The starting design is an 88-residue helical minibinder set against a metazoan CS domain-containing protein.

Target sequence: MAHFDETSGVVACITDWGQWWQTVSDVTVLVSVPLGTVVKDVKCTIKPNLVKLSLKNETIFEGQPYATIQPDNSLWTLEDNNLVRICLEKNEKGASKCWSSLLIGQYATDAWLFDQMQKKLTLQRYQLENPGMNFSGAEISGNYQSGGPELPS

Starting design: SLSPENRALAERLFQLFLSILVEYGPELEGRAEHQEIFQLLKEAAENREPGFQRAVVQRIRELLRILHPEWSDDWYDRLEALKNRIFN

Predicted complex (target, then binder):
Amino acid sequence: MAHFDETSGVVACITDWGQWWQTVSDVTVLVSVPLGTVVKDVKCTIKPNLVKLSLKNETIFEGQPYATIQPDNSLWTLEDNNLVRICLEKNEKGASKCWSSLLIGQYATDAWLFDQMQKKLTLQRYQLENPGMNFSGAEISGNYQSGGPELPS
Amino acid sequence: SLSPENRALAERLFQLFLSILVEYGPELEGRAEHQEIFQLLKEAAENREPGFQRAVVQRIRELLRILHPEWSDDWYDRLEALKNRIFN
Repeated sequence: MAHFDETSGVVACITDWGQWWQTVSDVTVLVSVPLGTVVKDVKCTIKPNLVKLSLKNETIFEGQPYATIQPDNSLWTLEDNNLVRICLEKNEKGASKCWSSLLIGQYATDAWLFDQMQKKLTLQRYQLENPGMNFSGAEISGNYQSGGPELPS
Repeated sequence: SLSPENRALAERLFQLFLSILVEYGPELEGRAEHQEIFQLLKEAAENREPGFQRAVVQRIRELLRILHPEWSDDWYDRLEALKNRIFN
């Protein structure tokens, strides 16, 4: 289950190689790689309808992103010699453009996780549309025990 | 004006209402009741008079009953009690 904090956290989909999550405008992919991996070991292809990551000529994943991306604003980095970070810029942005998988047919969320991602994007949209309102105390994963959300005390 | 304790509690209650709007936004933002709650929260952010904010909470409780009839009567009774505790 994703760990969520509406002020700093993300709602992530966990995979065998790491995790991915999204905002209204982009998708972040984190891939765990062996300690001591160097940049020359990593091959990352980012095209509008193709994303591929290979490590020492072994493909970690390859496929069509859930929706078209903008390669010119996308990038990847190798961090701490054990983490590949990929940021994919969405071509179509907004809270209504929530991805249900990283790639077509692969690394999909379950229904609960997708719902949580949709709510996170809705929060982001409401914040962008209402910059004068304070959303710092608004929680996405509210506790609705006993037939309603927990009231403050 | 409210005591500092009750003012803080009112602010947490308004934040809860915002959380509800976000939580059910994908499903309910097309509903007039959801939109009215959003507008009421904007007004409450700009007008901190206790009588006005009490009326805002009263109206939001009514709208939530329409949007969430599945939430327990006990929950709505506790919200009413909290409103009275805060705004007396």

The binder's first helix carries much of the interface, reaching from the target's tail at P149 to S153, past a loop around A138, to a helix bearing K119 and Y126. Binder E29 and the second helix meet the target from R125 to F135, while binder W71 and the fourth helix lie against the tail.

Every structure and binding effect here is a computer prediction, not a measurement. Each design mutates the parent, meaning the best binder so far. Residues numbered above 100 belong to the target, and all others named here belong to the binder.

## Design 1: S19N

Q: S19, in the first helix, rests against target A138 and E139 and hydrogen bonds to the E139 backbone. What happens with the larger polar side chain of S19N?

A: Predicted affinity falls. N19 only grazes the loop and lacks the bond to E139, and nearby Q15 loses its bonds to the N134 and G137 backbone. The loop probably lies too close to accommodate more than a small residue.

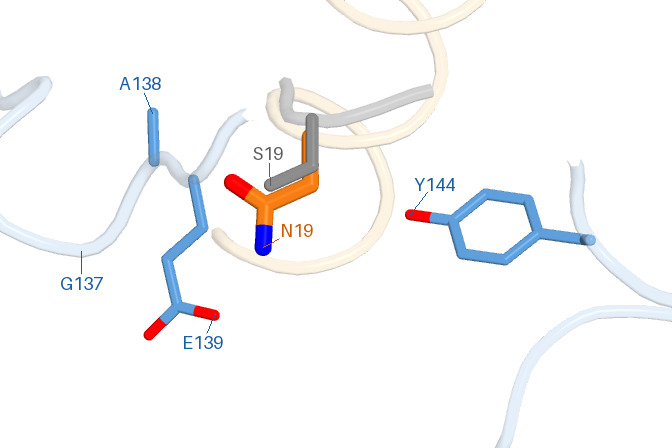
S19N beside target G137, A138, E139 and Y144, with the old side chain gray, the new one orange and target residues blue. Each close-up shows one of several predicted models, with close polar atoms joined by dashes; the description keeps to bonds found in a majority of the models.

## Design 2: E23P

Q: One turn along the helix, E23 forms a salt bridge with target K119 and lies against Y144. How does E23P fare?

A: The predicted effect is strongly negative. P23 touches K119 and G142 without a salt bridge. Y24 gains a hydrogen bond to the G142 backbone, but R12 loses its bond to S153 and Q15 lets go of G137. Proline lacks the backbone NH that a helix relies on, so it may distort this central part of the interface.

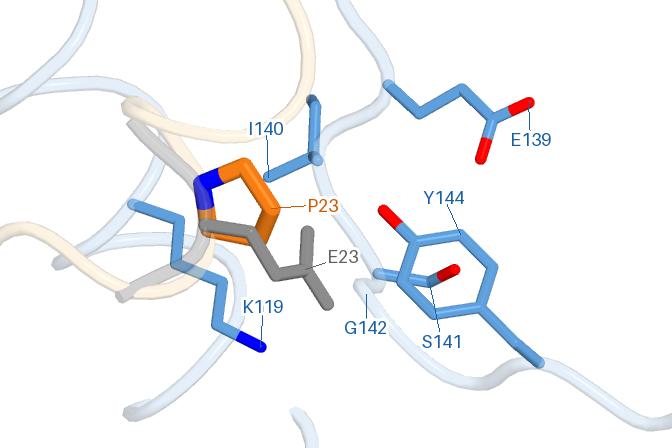
E23P with target K119, Y144 and the stretch from E139 to G142.

## Design 3: Y24F

Q: The ring of Y24, in the first helix, leans on target Y144. What does removing its hydroxyl with Y24F do?

A: Predicted affinity holds about steady, and the parent stays. F24 keeps the Y144 contact, which suggests that the ring supplies what matters here.

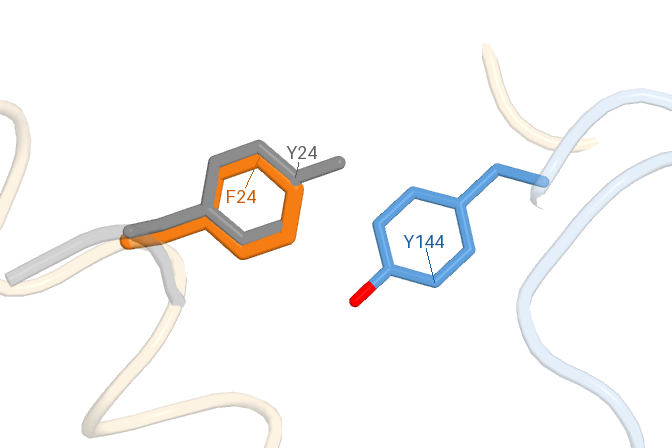
Y24F next to target Y144.

## Design 4: F38Y

Q: F38, in the second helix, nestles among target Y126, N130, M133 and F135. What does adding a hydroxyl with F38Y do?

A: The mutation has a negative predicted effect. Y38 keeps Y126 and hydrogen bonds to E129 and N130, but leaves M133 and F135, while binder E29 loses its bond to Y126. The new polar contacts apparently do not repay the lost nonpolar packing.

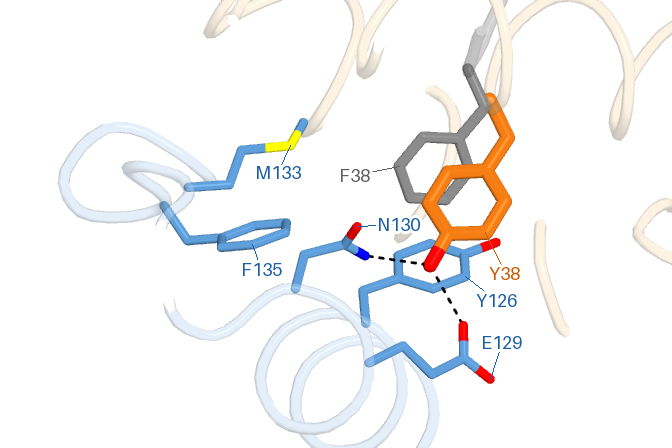
F38Y among target Y126, E129, N130, M133 and F135.

## Design 5: H34F

Q: H34, also in the second helix, just brushes target Y126. How does the more hydrophobic ring of H34F compare?

A: The predicted effect is neutral, so H34 remains. F34 makes the same glancing contact, and L18 slips off target M133. This position may be too peripheral for either ring to pack firmly.

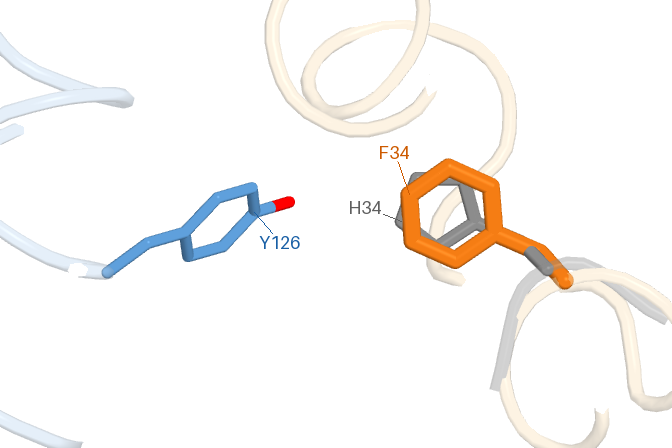
H34F near target Y126.

## Design 6: S19K

Q: S19K puts a long, positive side chain where serine touches target A138 and bonds to the backbone of the acidic E139. What follows?

A: Predicted affinity falls below the parent's. K19 lies along A138 and I140, with neither the backbone bond nor a salt bridge to E139, and Q15 loses its packing against G137. As with asparagine, the likely cost is giving up a small hydroxyl that fits close to the loop.

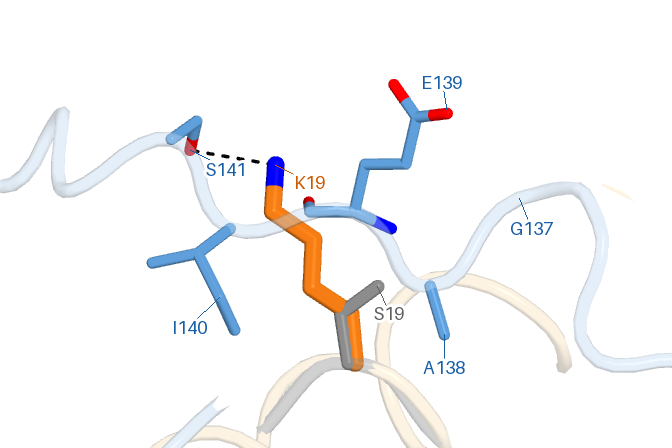
S19K alongside the target loop from G137 to S141.

## Design 7: V22I

Q: V22, in the first helix, sits against L123 and Y126 of the target helix. How does the extra carbon of V22I play out?

A: Predicted affinity is essentially unchanged, and the mutation is not kept. I22 has the same partners, while I20 gains contact with target Y144 and P26 loses Q118. The site seems to accept either branched hydrophobic residue.

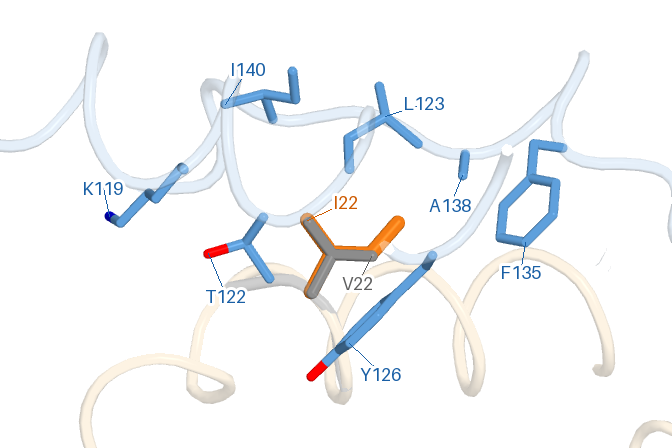
V22I with target K119, T122, L123, Y126, F135, A138 and I140.

## Design 8: P26R

Q: P26, late in the first helix, contacts target Q118 and T122. What comes of P26R, which brings a flexible, positive side chain?

A: Predicted affinity rises, and this design becomes the parent. R26 stays against Q118 and reaches target D115 to form a salt bridge. Its long reach to polar partners is a plausible source of the gain, though removing proline from the helix could also contribute.

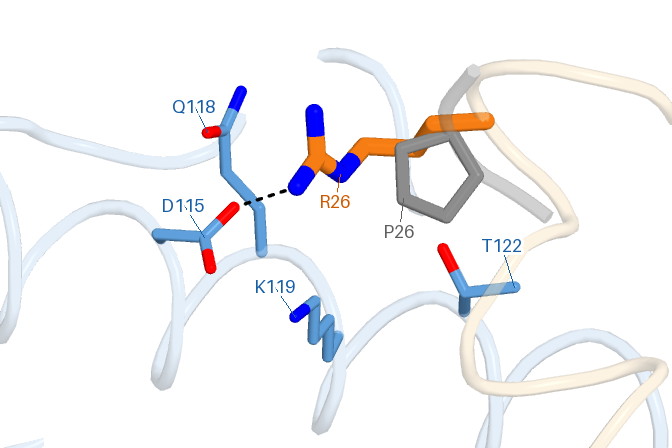
P26R facing target D115, Q118, K119 and T122.

## Design 9: E29S

Q: In the loop after the first helix, E29 makes a salt bridge with target R125 and a hydrogen bond to Y126. Where does E29S take the new parent?

A: Predicted affinity falls sharply. S29 retains only faint contact with R125 and Y126. Serine is uncharged and much shorter than glutamate, so the mutation probably removes an important polar anchor.

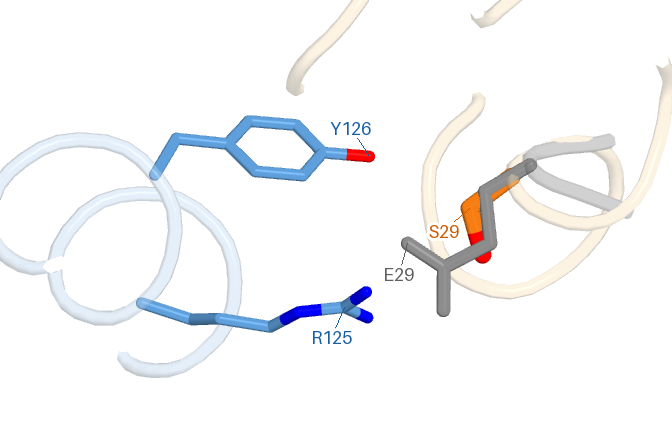
E29S opposite target R125 and Y126.

## Design 10: F38L

Q: F38L swaps the ring that touches target Y126, N130, M133 and F135 for a branched hydrophobic side chain. What is the result?

A: Here the predicted effect is negative. L38 merely skims N130, and V22 loses contact with target I140. Hydrophobicity alone appears insufficient, as leucine lacks the broad face that spans this patch.

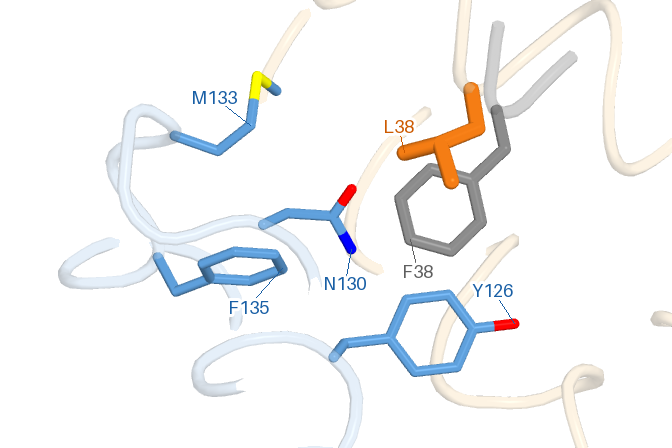
F38L with target Y126, N130, M133 and F135.

## Design 11: Q15S

Q: Q15, in the first helix, hydrogen bonds to the backbone of target N134, G137 and A138. How does the design respond to Q15S?

A: There is little change in predicted affinity, and the parent keeps Q15. S15 touches G137 but makes none of those bonds, so the contacts do not explain the result. Perhaps the bonds are worth little more than those the same groups would make with water.

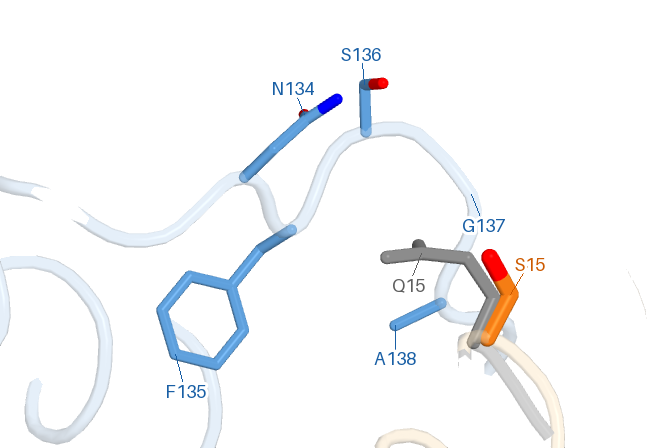
Q15S beside the target loop from N134 to A138.

## Design 12: E23F

Q: In the current parent, E23 lies against target K119, pairs with its charge and hydrogen bonds to the S141 backbone. What does the aromatic ring of E23F bring?

A: The predicted effect is positive, making E23F/P26R the parent. F23 gives up the polar bonds and settles against K119 and Y144. Elsewhere, I20 gains contact with Y144, S19 with E139, and S72 adds a bond to the G147 backbone, although V22 leaves I140 and R78 loses its bond to S146.

Nonpolar packing around Y144 and the carbon chain of K119 seems to outweigh the salt bridge. This also suggests that E23P suffers from the proline more than from the missing charge.

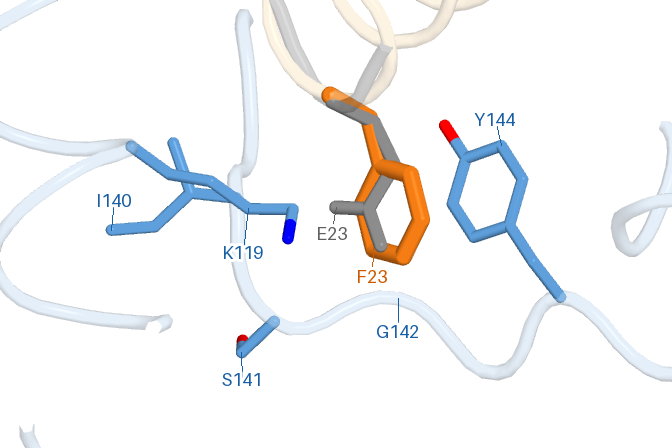
E23F amid target K119, I140, S141, G142 and Y144.

## Design 13: F38V

Q: F38 still contacts target Y126, N130, M133 and F135 in this parent. What happens with the compact side chain of F38V?

A: A large fall in predicted affinity follows. V38 hardly reaches N130, and the hydrogen bonds from E29 to Y126 and from K42 to N130 disappear. Valine probably leaves the patch uncovered and the neighbouring contacts unsupported, and it is also less suited to a helix than leucine.

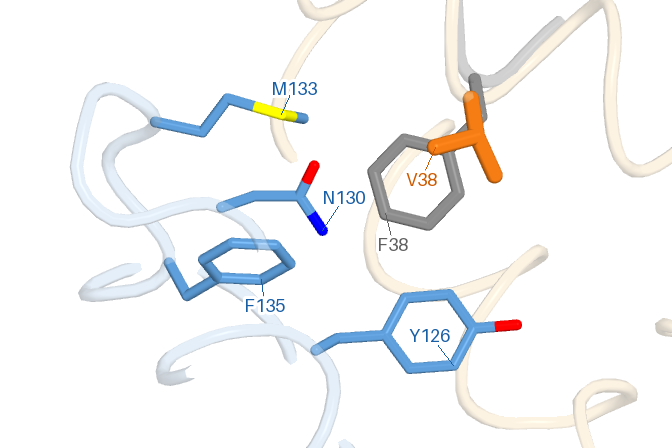
F38V shown with target Y126, N130, M133 and F135.

## Design 14: E70S

Q: E70 sits in a binder loop with no lasting contact to the target. What is the effect of removing its charge with E70S?

A: Predicted affinity stays about level, and the parent is retained. S70 likewise finds no stable partner, consistent with a position that contributes little. Some way off, H34 gains contact with target Y126.

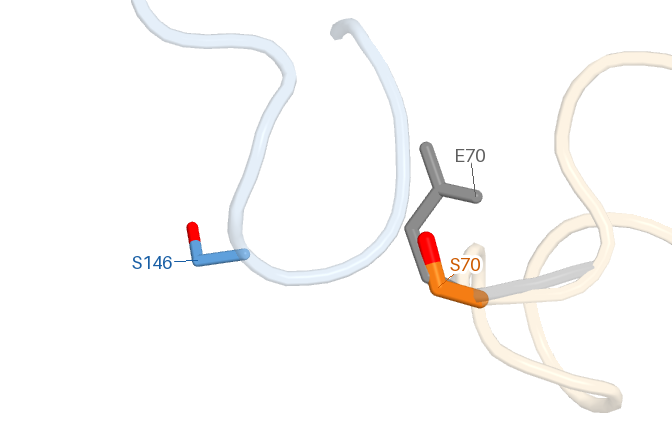
E70S and target S146.

## Design 15: R26P

Q: With F23 in place, R26 rests against target Q118 and hydrogen bonds to it, without the earlier D115 salt bridge. How does the reversion R26P turn out?

A: Its predicted effect is negative, so R26 stays. P26 touches T122 instead of Q118. Arginine thus beats proline with either residue at position 23, suggesting that its advantage does not depend on D115 alone.

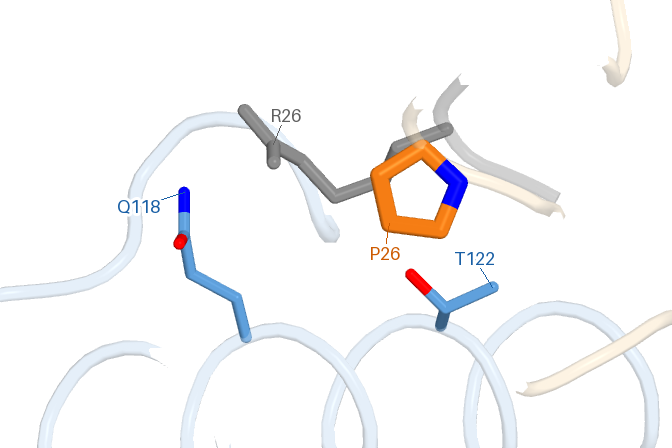
R26P next to target Q118 and T122.

## Design 16: L41Q

Q: L41, in the second helix, makes light contact with target M133. What does the polar mutation L41Q change?

A: The predicted effect is negligible, and L41 is kept. Q41 touches M133 just as lightly, while L18 loses its contact there. Position 41 probably lies too near the rim for its chemistry to count for much.

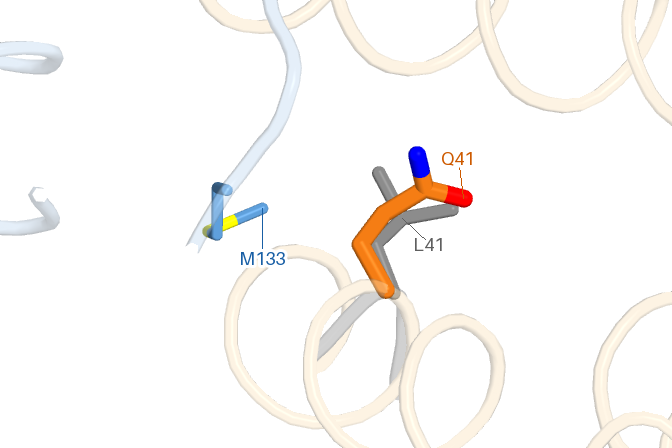
L41Q near target M133.

## Design 17: L9H

Q: Early in the first helix, L9 lies against P152 and S153 at the target's very end. How does L9H compare?

A: Predicted affinity is much the same, leaving the parent in place. H9 trades the packing for a hydrogen bond to the S153 backbone, while R12 loses its own bond there. The gains and losses may simply cancel.

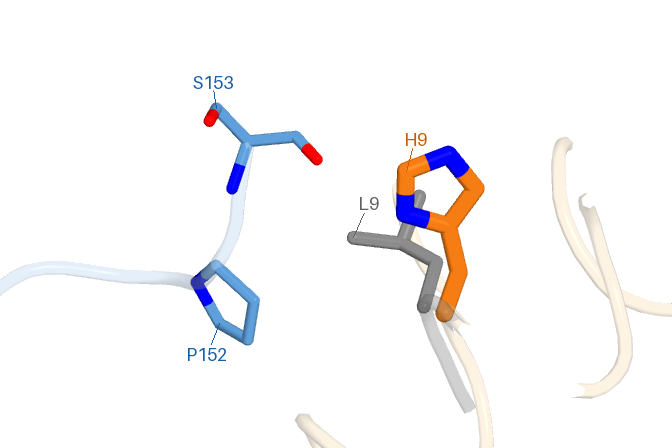
L9H beside target P152 and S153.

## What this target wants

The best design is E23F/P26R, with a confidently modelled interface and a predicted affinity far above that of the start.

Final design: SLSPENRALAERLFQLFLSILVFYGRELEGRAEHQEIFQLLKEAAENREPGFQRAVVQRIRELLRILHPEWSDDWYDRLEALKNRIFN

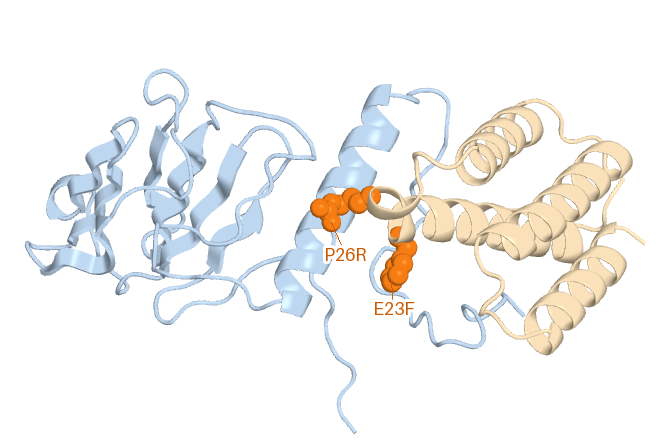
The final complex, with the target pale blue, the binder pale orange and the E23F/P26R side chains as orange spheres.

The predictions favor a binder that holds the target's helix and the long loop after it together. At the helix, they favor arginine at binder position 26 to reach Q118, and glutamate at 29 to engage R125 and Y126. Where helix and loop meet, they favor phenylalanine at 23 against K119 and Y144, and at 38 against Y126, N130, M133 and F135. At 19, the small serine, bonded to the E139 backbone, is the best residue tried.

Binder L16, I20, W71 and W75 provide a hydrophobic bed for the tail, though no mutation tests them. Positions 9, 15, 22, 24, 34, 41 and 70 each tolerate the replacement tried, without predicted gain.

The predictions argue against proline at 23 or 26, larger side chains at 19, a short neutral residue at 29, and either a smaller side chain or an added hydroxyl at 38.